Student: The target is bacterial translation initiation factor IF-1: MTEHELRTAKVVKNLPNQLFELELGGGKRVKAHLADEMKLKFTRLLPGEEVKVEISPYDPGRGRIISRL

The starting antibody Fv, numbered sequentially along each chain, is: VH: EVQLVESGGGVVQPGRSLRLSCAASGFTFSSYDMHWVRQAPGKGLEWVAVISDNGGQTYYADSVKGRFTISRDNSKSTLYLQMNNLRAEDTAVYYCARDGNYYDSGGFPSSLVFDYWGQGTLVTVSS VL: QSVLTQPPSVSAAPGQKVTISCSGSSSNIGSFSVSWYQQLPGTAPKLLIYDNNKRPSGIPDRFSGSKSGTSATLGITGLQTGDEADYYCGTEDANSVYEVFGGGTKLTVL

Predicted starting complex, target first:
Amino acid sequence: MTEHELRTAKVVKNLPNQLFELELGGGKRVKAHLADEMKLKFTRLLPGEEVKVEISPYDPGRGRIISRL
Amino acid sequence: EVQLVESGGGVVQPGRSLRLSCAASGFTFSSYDMHWVRQAPGKGLEWVAVISDNGGQTYYADSVKGRFTISRDNSKSTLYLQMNNLRAEDTAVYYCARDGNYYDSGGFPSSLVFDYWGQGTLVTVSS
Amino acid sequence: QSVLTQPPSVSAAPGQKVTISCSGSSSNIGSFSVSWYQQLPGTAPKLLIYDNNKRPSGIPDRFSGSKSGTSATLGITGLQTGDEADYYCGTEDANSVYEVFGGGTKLTVL
């Protein structure tokens, strides 16, 4: 297990495979899935909403959304 | 055994239509996103389209957007590609491919991994 | 031109080792894991390596993968005549919706 970078991001759109396209500061894009806790709450995210995302230490273009801000 | 079998390819004139099918067996079809990937003769691989496991989301390469429609019938375990207004540059072998849903050691989804492919069906668009 | 650059061809003798490179950018190989596909003549592609360096069941350990920065490498040791094929790298790109492939590398075993 490695420590994960946490970032604030804005939802751009939904993607297949239950992913979301997110925009970080500086216009960088990341593709992320919902963390299990958010899935259990049946979380729905709309374009423009802000989220907290964990960035993969292995593939920094991939993330996990842990909360709505 | 996972099997994907494409059919429906053939020779057609520009501007005409074809519908491709991909029959799936050996796995729970409704649990997987499915893709079409094509390969022009003597050329490399080109991603064409994806449809989500429940059919609710679709996306297309710019080269085919507006002309091709991906669909699926989960009750028949079949993937489709409707190809309208065909052009010479659409000439290719068309493969259906399964998105394997692999994960890395951190529990994040890996990049797209096409773990099973059909044998392909040839589409030739010529006058 | 492919977003991912591979040499058009490589060759080596049976029993030797070969490497095949795949060069990309920070938006693709630098951000996403890499897969490799083998396409034997007249056949469909077959998954060879996923997640940069992992082999699916049934792929022998003489096939290996690695990634450094914005480049990935497929290694094949103990070359056999049956390895003669086209090899493609593939990954996601942060600026595109889905998979991008390298242009392919023809391996000849002489």

Tutor: All structures and binding outcomes here are computer predictions, not measurements.

Student: Would HC D104R with LC A94I bind better or worse than the starting design?

Tutor: Better, as predicted, so it becomes the current lead. In CDR-H3, D104 sits near the like-charged target D59, whereas arginine forms a salt bridge with it and rests against target Y58. In CDR-L3, alanine only grazes target R29, while the larger isoleucine lies along target R29, V30 and K31. Either substitution could explain the gain.

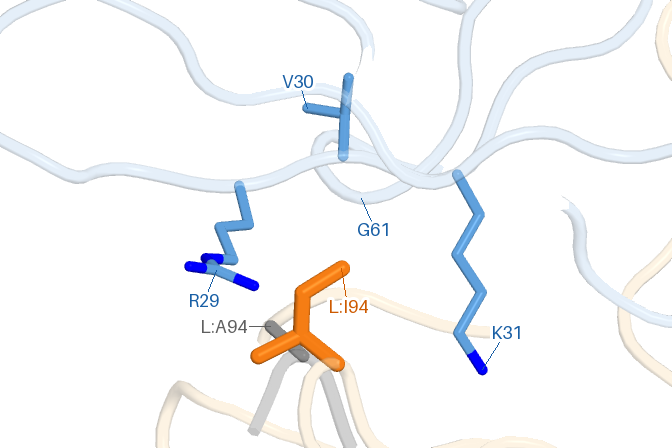
LC A94I beside target R29, V30, K31 and G61, with the old side chain gray, the new one orange and the target blue. In every panel, a dashed line is a polar contact in that particular model; some don't hold up in repeat predictions, and the text doesn't count them.

Student: Does HC D99E with LC S33R do anything to binding?

Tutor: Yes, it is predicted to weaken it. HC 99 stays at the fringe of target N17. LC R33 trades serine's side-chain hydrogen bond to target D59 for a salt bridge, but HC R104 loses its own bridge there, so the arginines may compete. HC D33 also loses its hydrogen bond to target N17.

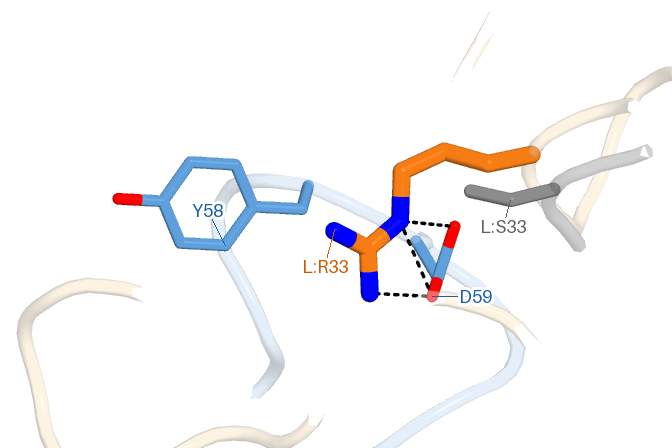
LC S33R with target Y58 and D59.

Student: Tighter or looser after HC D33K with LC V97A?

Tutor: Far looser, by prediction, with no reliable bound structure. In the lead, HC D33 hydrogen-bonds to the backbone of target N17, and LC V97 covers target L15 and P16. Lysine reverses the charge and alanine offers less nonpolar surface; either might be responsible.

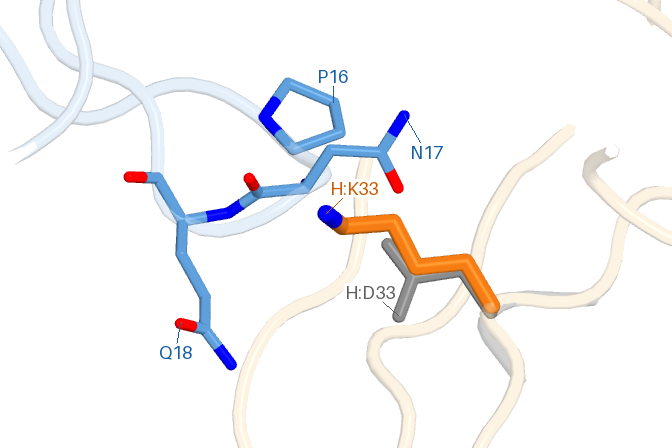
HC D33K laid onto the earlier pose, near target P16, N17 and Q18.

Student: How does HC D33Y with LC S31M stack up against the current lead?

Tutor: It is predicted far behind, and its placement is uncertain. LC S31, in CDR-L1, makes a backbone hydrogen bond with target G61, which methionine could in principle keep. Both replacements of HC D33 appear in poor variants, suggesting that a short acid suits the spot by target N17, though neither comes alone.

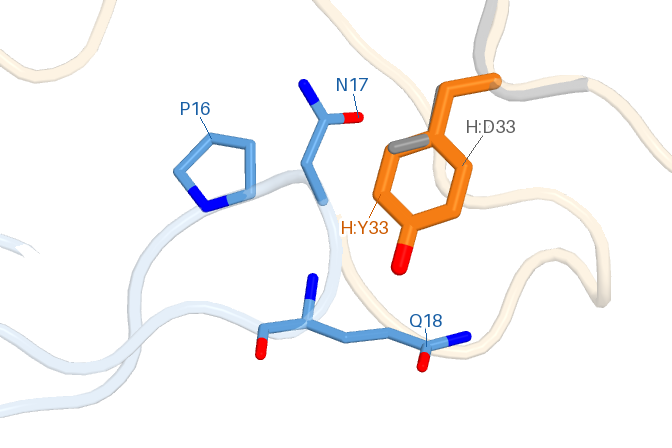
HC D33Y laid onto the earlier pose, near target P16, N17 and Q18.

Student: Is HC Q57H with HC P109Q affinity-enhancing, affinity-reducing or neutral?

Tutor: Strongly affinity-reducing in the model, which finds no dependable arrangement. HC Q57 only brushes target N14 and L15, while HC P109 sits against target H33. Proline restricts the backbone, so replacing it may loosen CDR-H3.

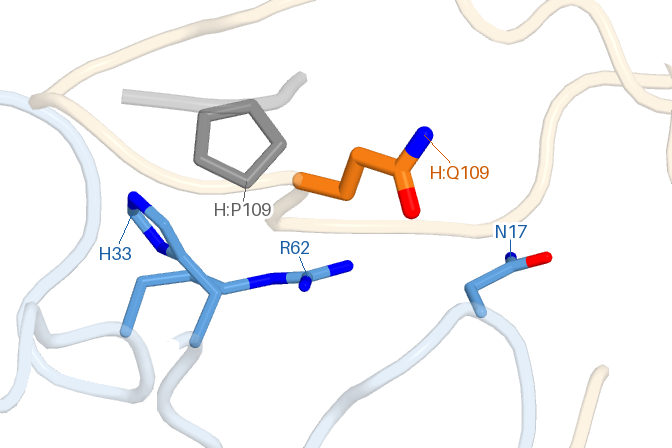
HC P109Q laid onto the earlier pose, near target N17, H33 and R62.

Student: Would HC S105A with LC E92K bind better or worse?

Tutor: Much worse, as computed, without a trustworthy complex. Alanine lacks the hydroxyl that HC S105 offers target Y58. LC E92 forms salt bridges with target K31 and R62, and lysine would probably be repelled by them.

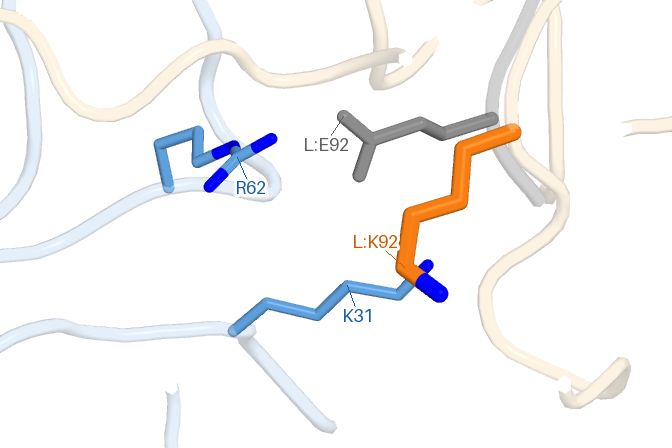
LC E92K laid onto the earlier pose, near target K31 and R62.

Student: Do HC D99Q and LC G30E affect binding?

Tutor: Yes, they strengthen predicted binding, and both are carried forward. Before and after, HC 99 just skims target N17 and LC 30 just skims target P60, so their own contacts don't explain it. Elsewhere, HC F108 reaches target Y58 and LC N95 hydrogen-bonds to target R29, while HC S110 loses a bond to target R62.

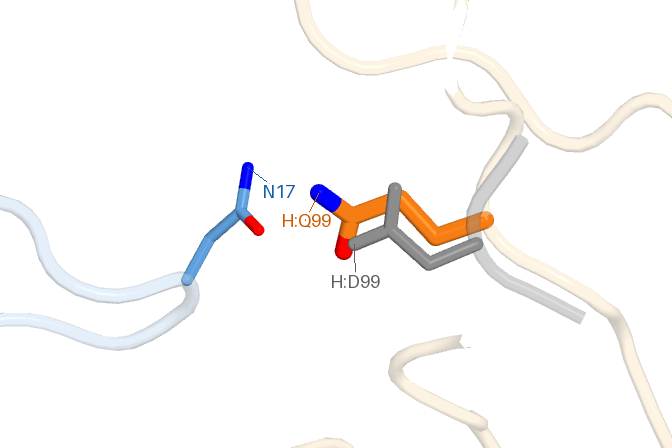
HC D99Q beside target N17.

Student: Tighter or looser with HC G107M and LC E92I?

Tutor: Much looser is the prediction, and the binding mode is unresolved. HC G107 lies at the edge of target H33 and R64, where methionine adds bulk. Isoleucine cannot keep the salt bridges of LC E92 to target K31 and R62. Losing that acid is common to this variant and the lysine one, which suggests it matters.

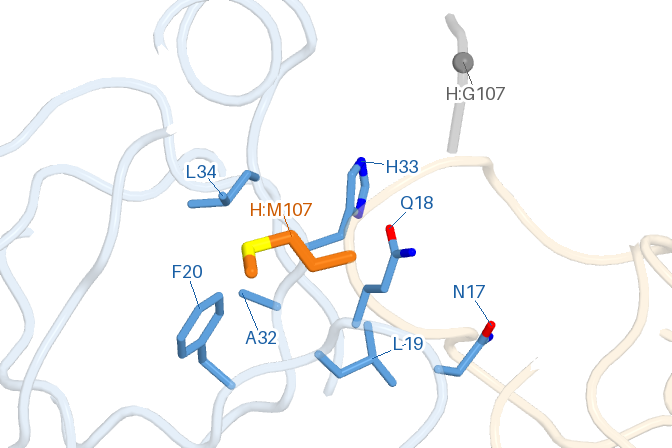
HC G107M laid onto the earlier pose, near target N17, Q18, L19, F20, A32, H33 and L34.

Student: Where does HC F108I with LC F32W stand against the lead?

Tutor: Far behind in predicted binding, with no credible docking. HC F108 spreads across target E54, S56, P57, Y58 and R64, and LC F32 lies against target K31, G61 and R62. Isoleucine loses the flat ring and tryptophan enlarges it, so either could spoil a close fit.

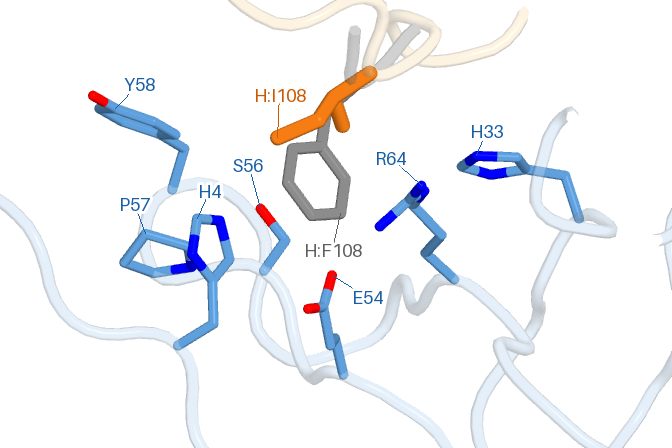
HC F108I with target H4, H33, E54, S56, P57, Y58 and R64.

Student: How would you categorise HC Y59F with HC G106L?

Tutor: Predicted affinity-enhancing, making this the current lead. In CDR-H2, phenylalanine covers target L15 and P16 as tyrosine does, so the hydroxyl seems dispensable. HC L106 keeps glycine's backbone hydrogen bond to target R64 and adds contact with target T2. That extra surface may help, but the substitutions aren't separated.

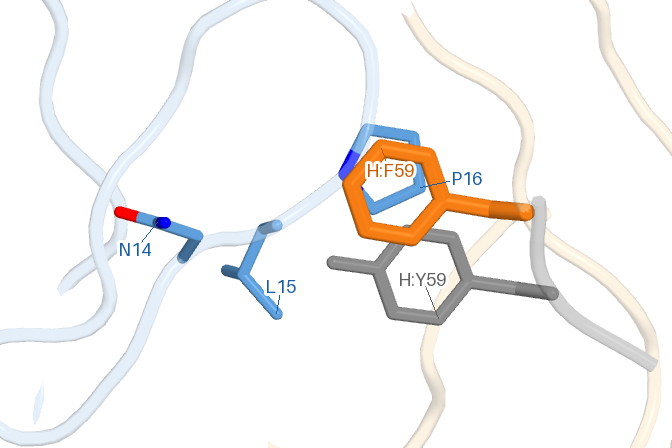
HC Y59F with target N14, L15 and P16.

Student: Better or worse with LC S31T and LC F32V?

Tutor: Far worse, the model predicts. Threonine keeps the backbone bond to target G61 and adds contact with target P60. Valine gives up the ring's contacts with target K31, G61 and R62 and scarcely reaches target D59, making it the likelier cause.

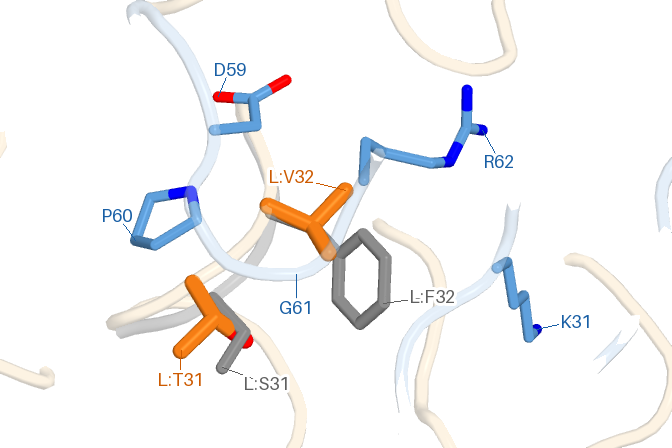
LC S31T and F32V with target K31, D59, P60, G61 and R62.

Student: Does HC V50R with HC F108S change binding?

Tutor: Yes, predicted binding weakens sharply, and no convincing complex emerges. Arginine puts a long, charged chain where HC V50 lightly meets the nonpolar target P16. Serine is too small to replace the broad contact of HC F108, which now includes target H33.

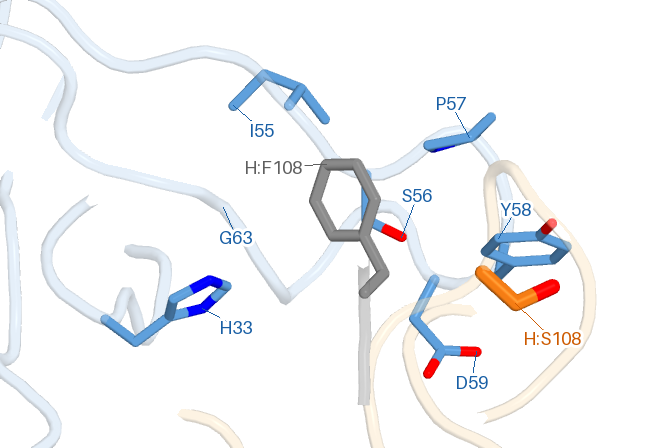
HC F108S laid onto the earlier pose, near target H33, I55, S56, P57, Y58, D59 and G63.

Student: Tighter or looser after HC F108Y with LC F32H?

Tutor: Far looser in the prediction, with the placement again unclear. Both keep a ring but add polarity, HC 108 around target P57 and Y58, and LC 32 beside target G61. Being aromatic may not be enough at one or both sites.

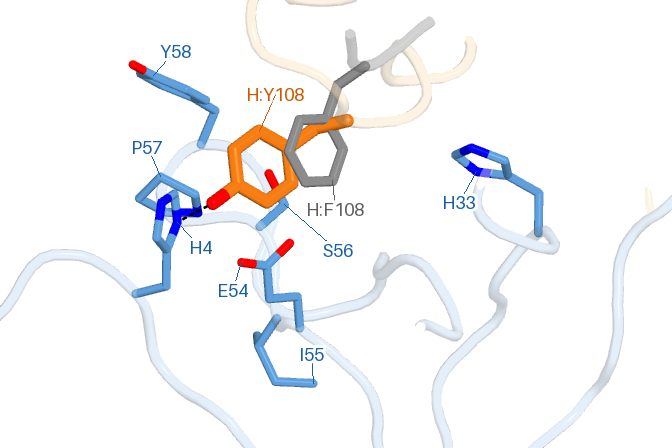
HC F108Y with target H4, H33, E54, I55, S56, P57 and Y58.

Student: How does HC N101Q with LC V97D compare with the lead?

Tutor: It is predicted ahead and takes over as the current lead. HC 101 has no lasting target contact in either form. LC V97 touches target P16; aspartate keeps that, meets target L15 and forms a salt bridge with target K13. That charge pairing is the likelier source of the gain.

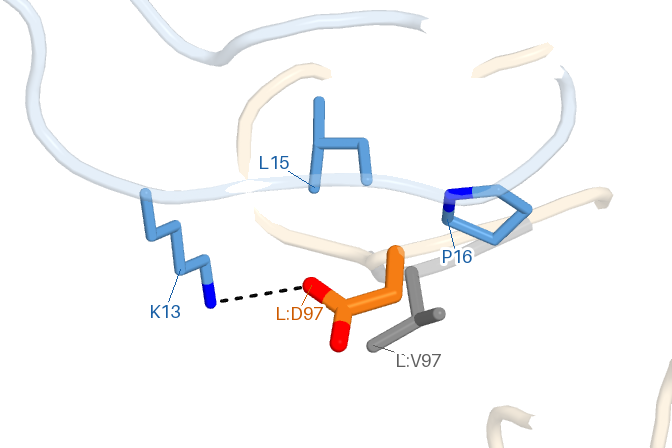
LC V97D with target K13, L15 and P16.

Student: Which category fits HC L112T with LC N95Q?

Tutor: Affinity-reducing, as modelled. HC L112 hardly contacts target N17 and R62, and threonine gains a hydrogen bond to that N17. However, the longer glutamine at LC 95 loses asparagine's bond to target R29 and finds no stable partner, which may outweigh the gain.

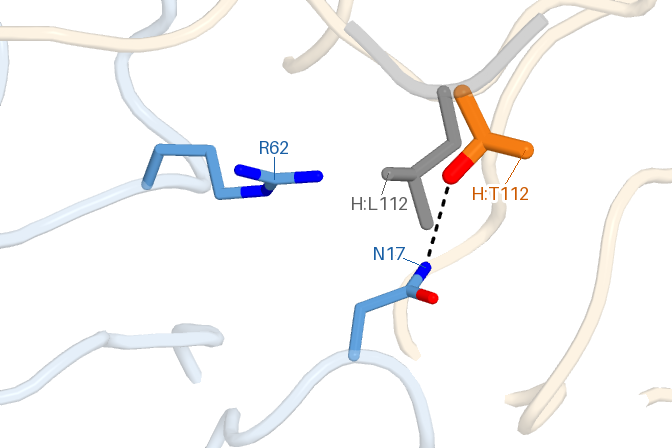
HC L112T with target N17 and R62.

Student: Would HC V50I with HC G107Y bind better or worse?

Tutor: Neither; it is predicted about the same, so the lead stays. Isoleucine meets target P16 as valine does. HC Y107 leans on target R64 and swaps glycine's backbone bond to that residue for one to target H33. Meanwhile, HC S105 and L106 lose hydrogen bonds to target Y58 and R64, respectively. Gains and losses may cancel, and bulk at HC 107 appears tolerable.

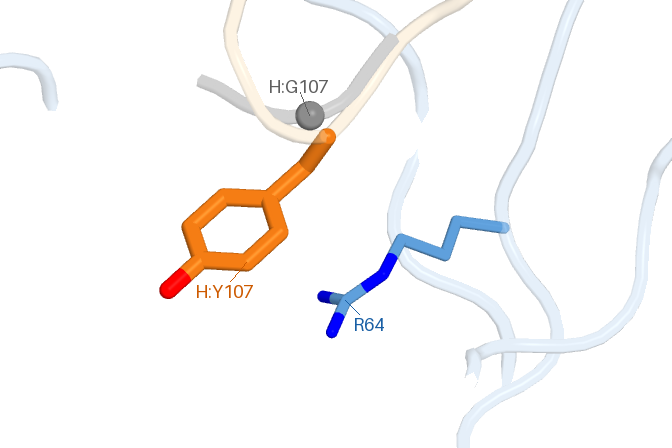
HC G107Y beside target R64.

Student: Does HC F59Y with HC R104D do anything to binding?

Tutor: Yes, predicted binding is much weaker. Both restore starting residues. HC Y59 still covers target L15 and P16 and adds a hydrogen bond to the L15 backbone. HC D104 still touches target Y58 but loses the salt bridge to target D59, and HC S105 loses its bonds to that Y58. This points to the charge at HC 104, without isolating it.

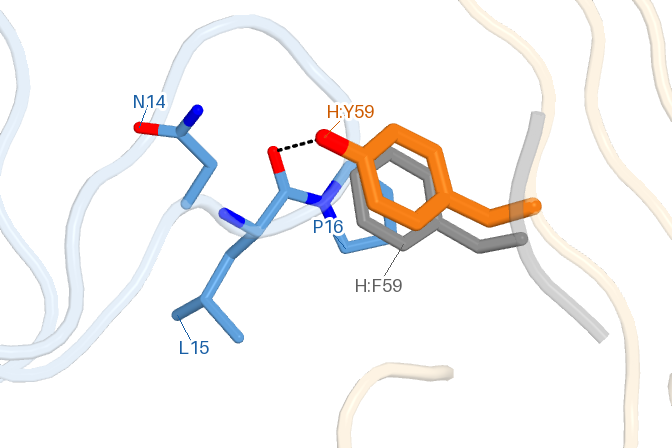
HC F59Y with target N14, L15 and P16.

Student: Which design comes out best overall?

Tutor: The one carrying HC Y59F, D99Q, N101Q, D104R and G106L with LC G30E, A94I and V97D. It is predicted to bind far better than the start, with a confidently modelled interface: VH: EVQLVESGGGVVQPGRSLRLSCAASGFTFSSYDMHWVRQAPGKGLEWVAVISDNGGQTFYADSVKGRFTISRDNSKSTLYLQMNNLRAEDTAVYYCARQGQYYRSLGFPSSLVFDYWGQGTLVTVSS VL: QSVLTQPPSVSAAPGQKVTISCSGSSSNIESFSVSWYQQLPGTAPKLLIYDNNKRPSGIPDRFSGSKSGTSATLGITGLQTGDEADYYCGTEDINSDYEVFGGGTKLTVL

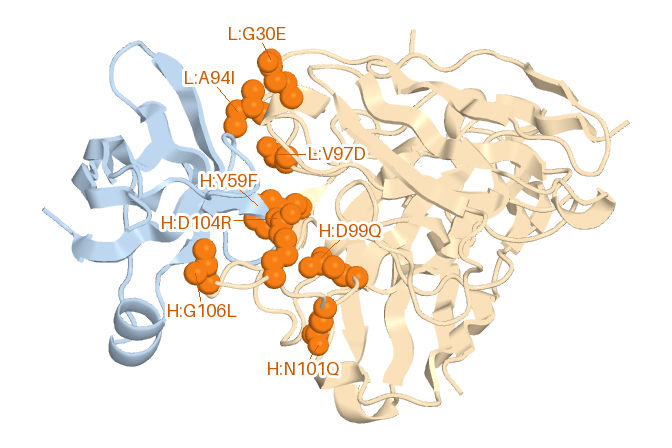
The final complex, with the target pale blue, the binder pale orange and side chains that differ from the start as orange spheres.

Student: What does this target want from a binder?

Tutor: The predictions favor matched charges: arginine at HC 104 for target D59, glutamate at LC 92 for target K31 and R62, and aspartate at LC 97 for target K13. They favor phenylalanine at HC 108 and LC 32, and nonpolar cover from HC F59 over target L15 and P16 and from LC I94 along target R29 to K31. Small polar residues, HC S105, LC S33 and LC N95, supply hydrogen bonds, and HC D33 and P109 seem worth keeping.

The predictions argue against like charges facing each other, a second arginine at target D59, and resizing or adding polarity to HC F108 and LC F32. Since substitutions come in pairs, each single-position preference remains an inference.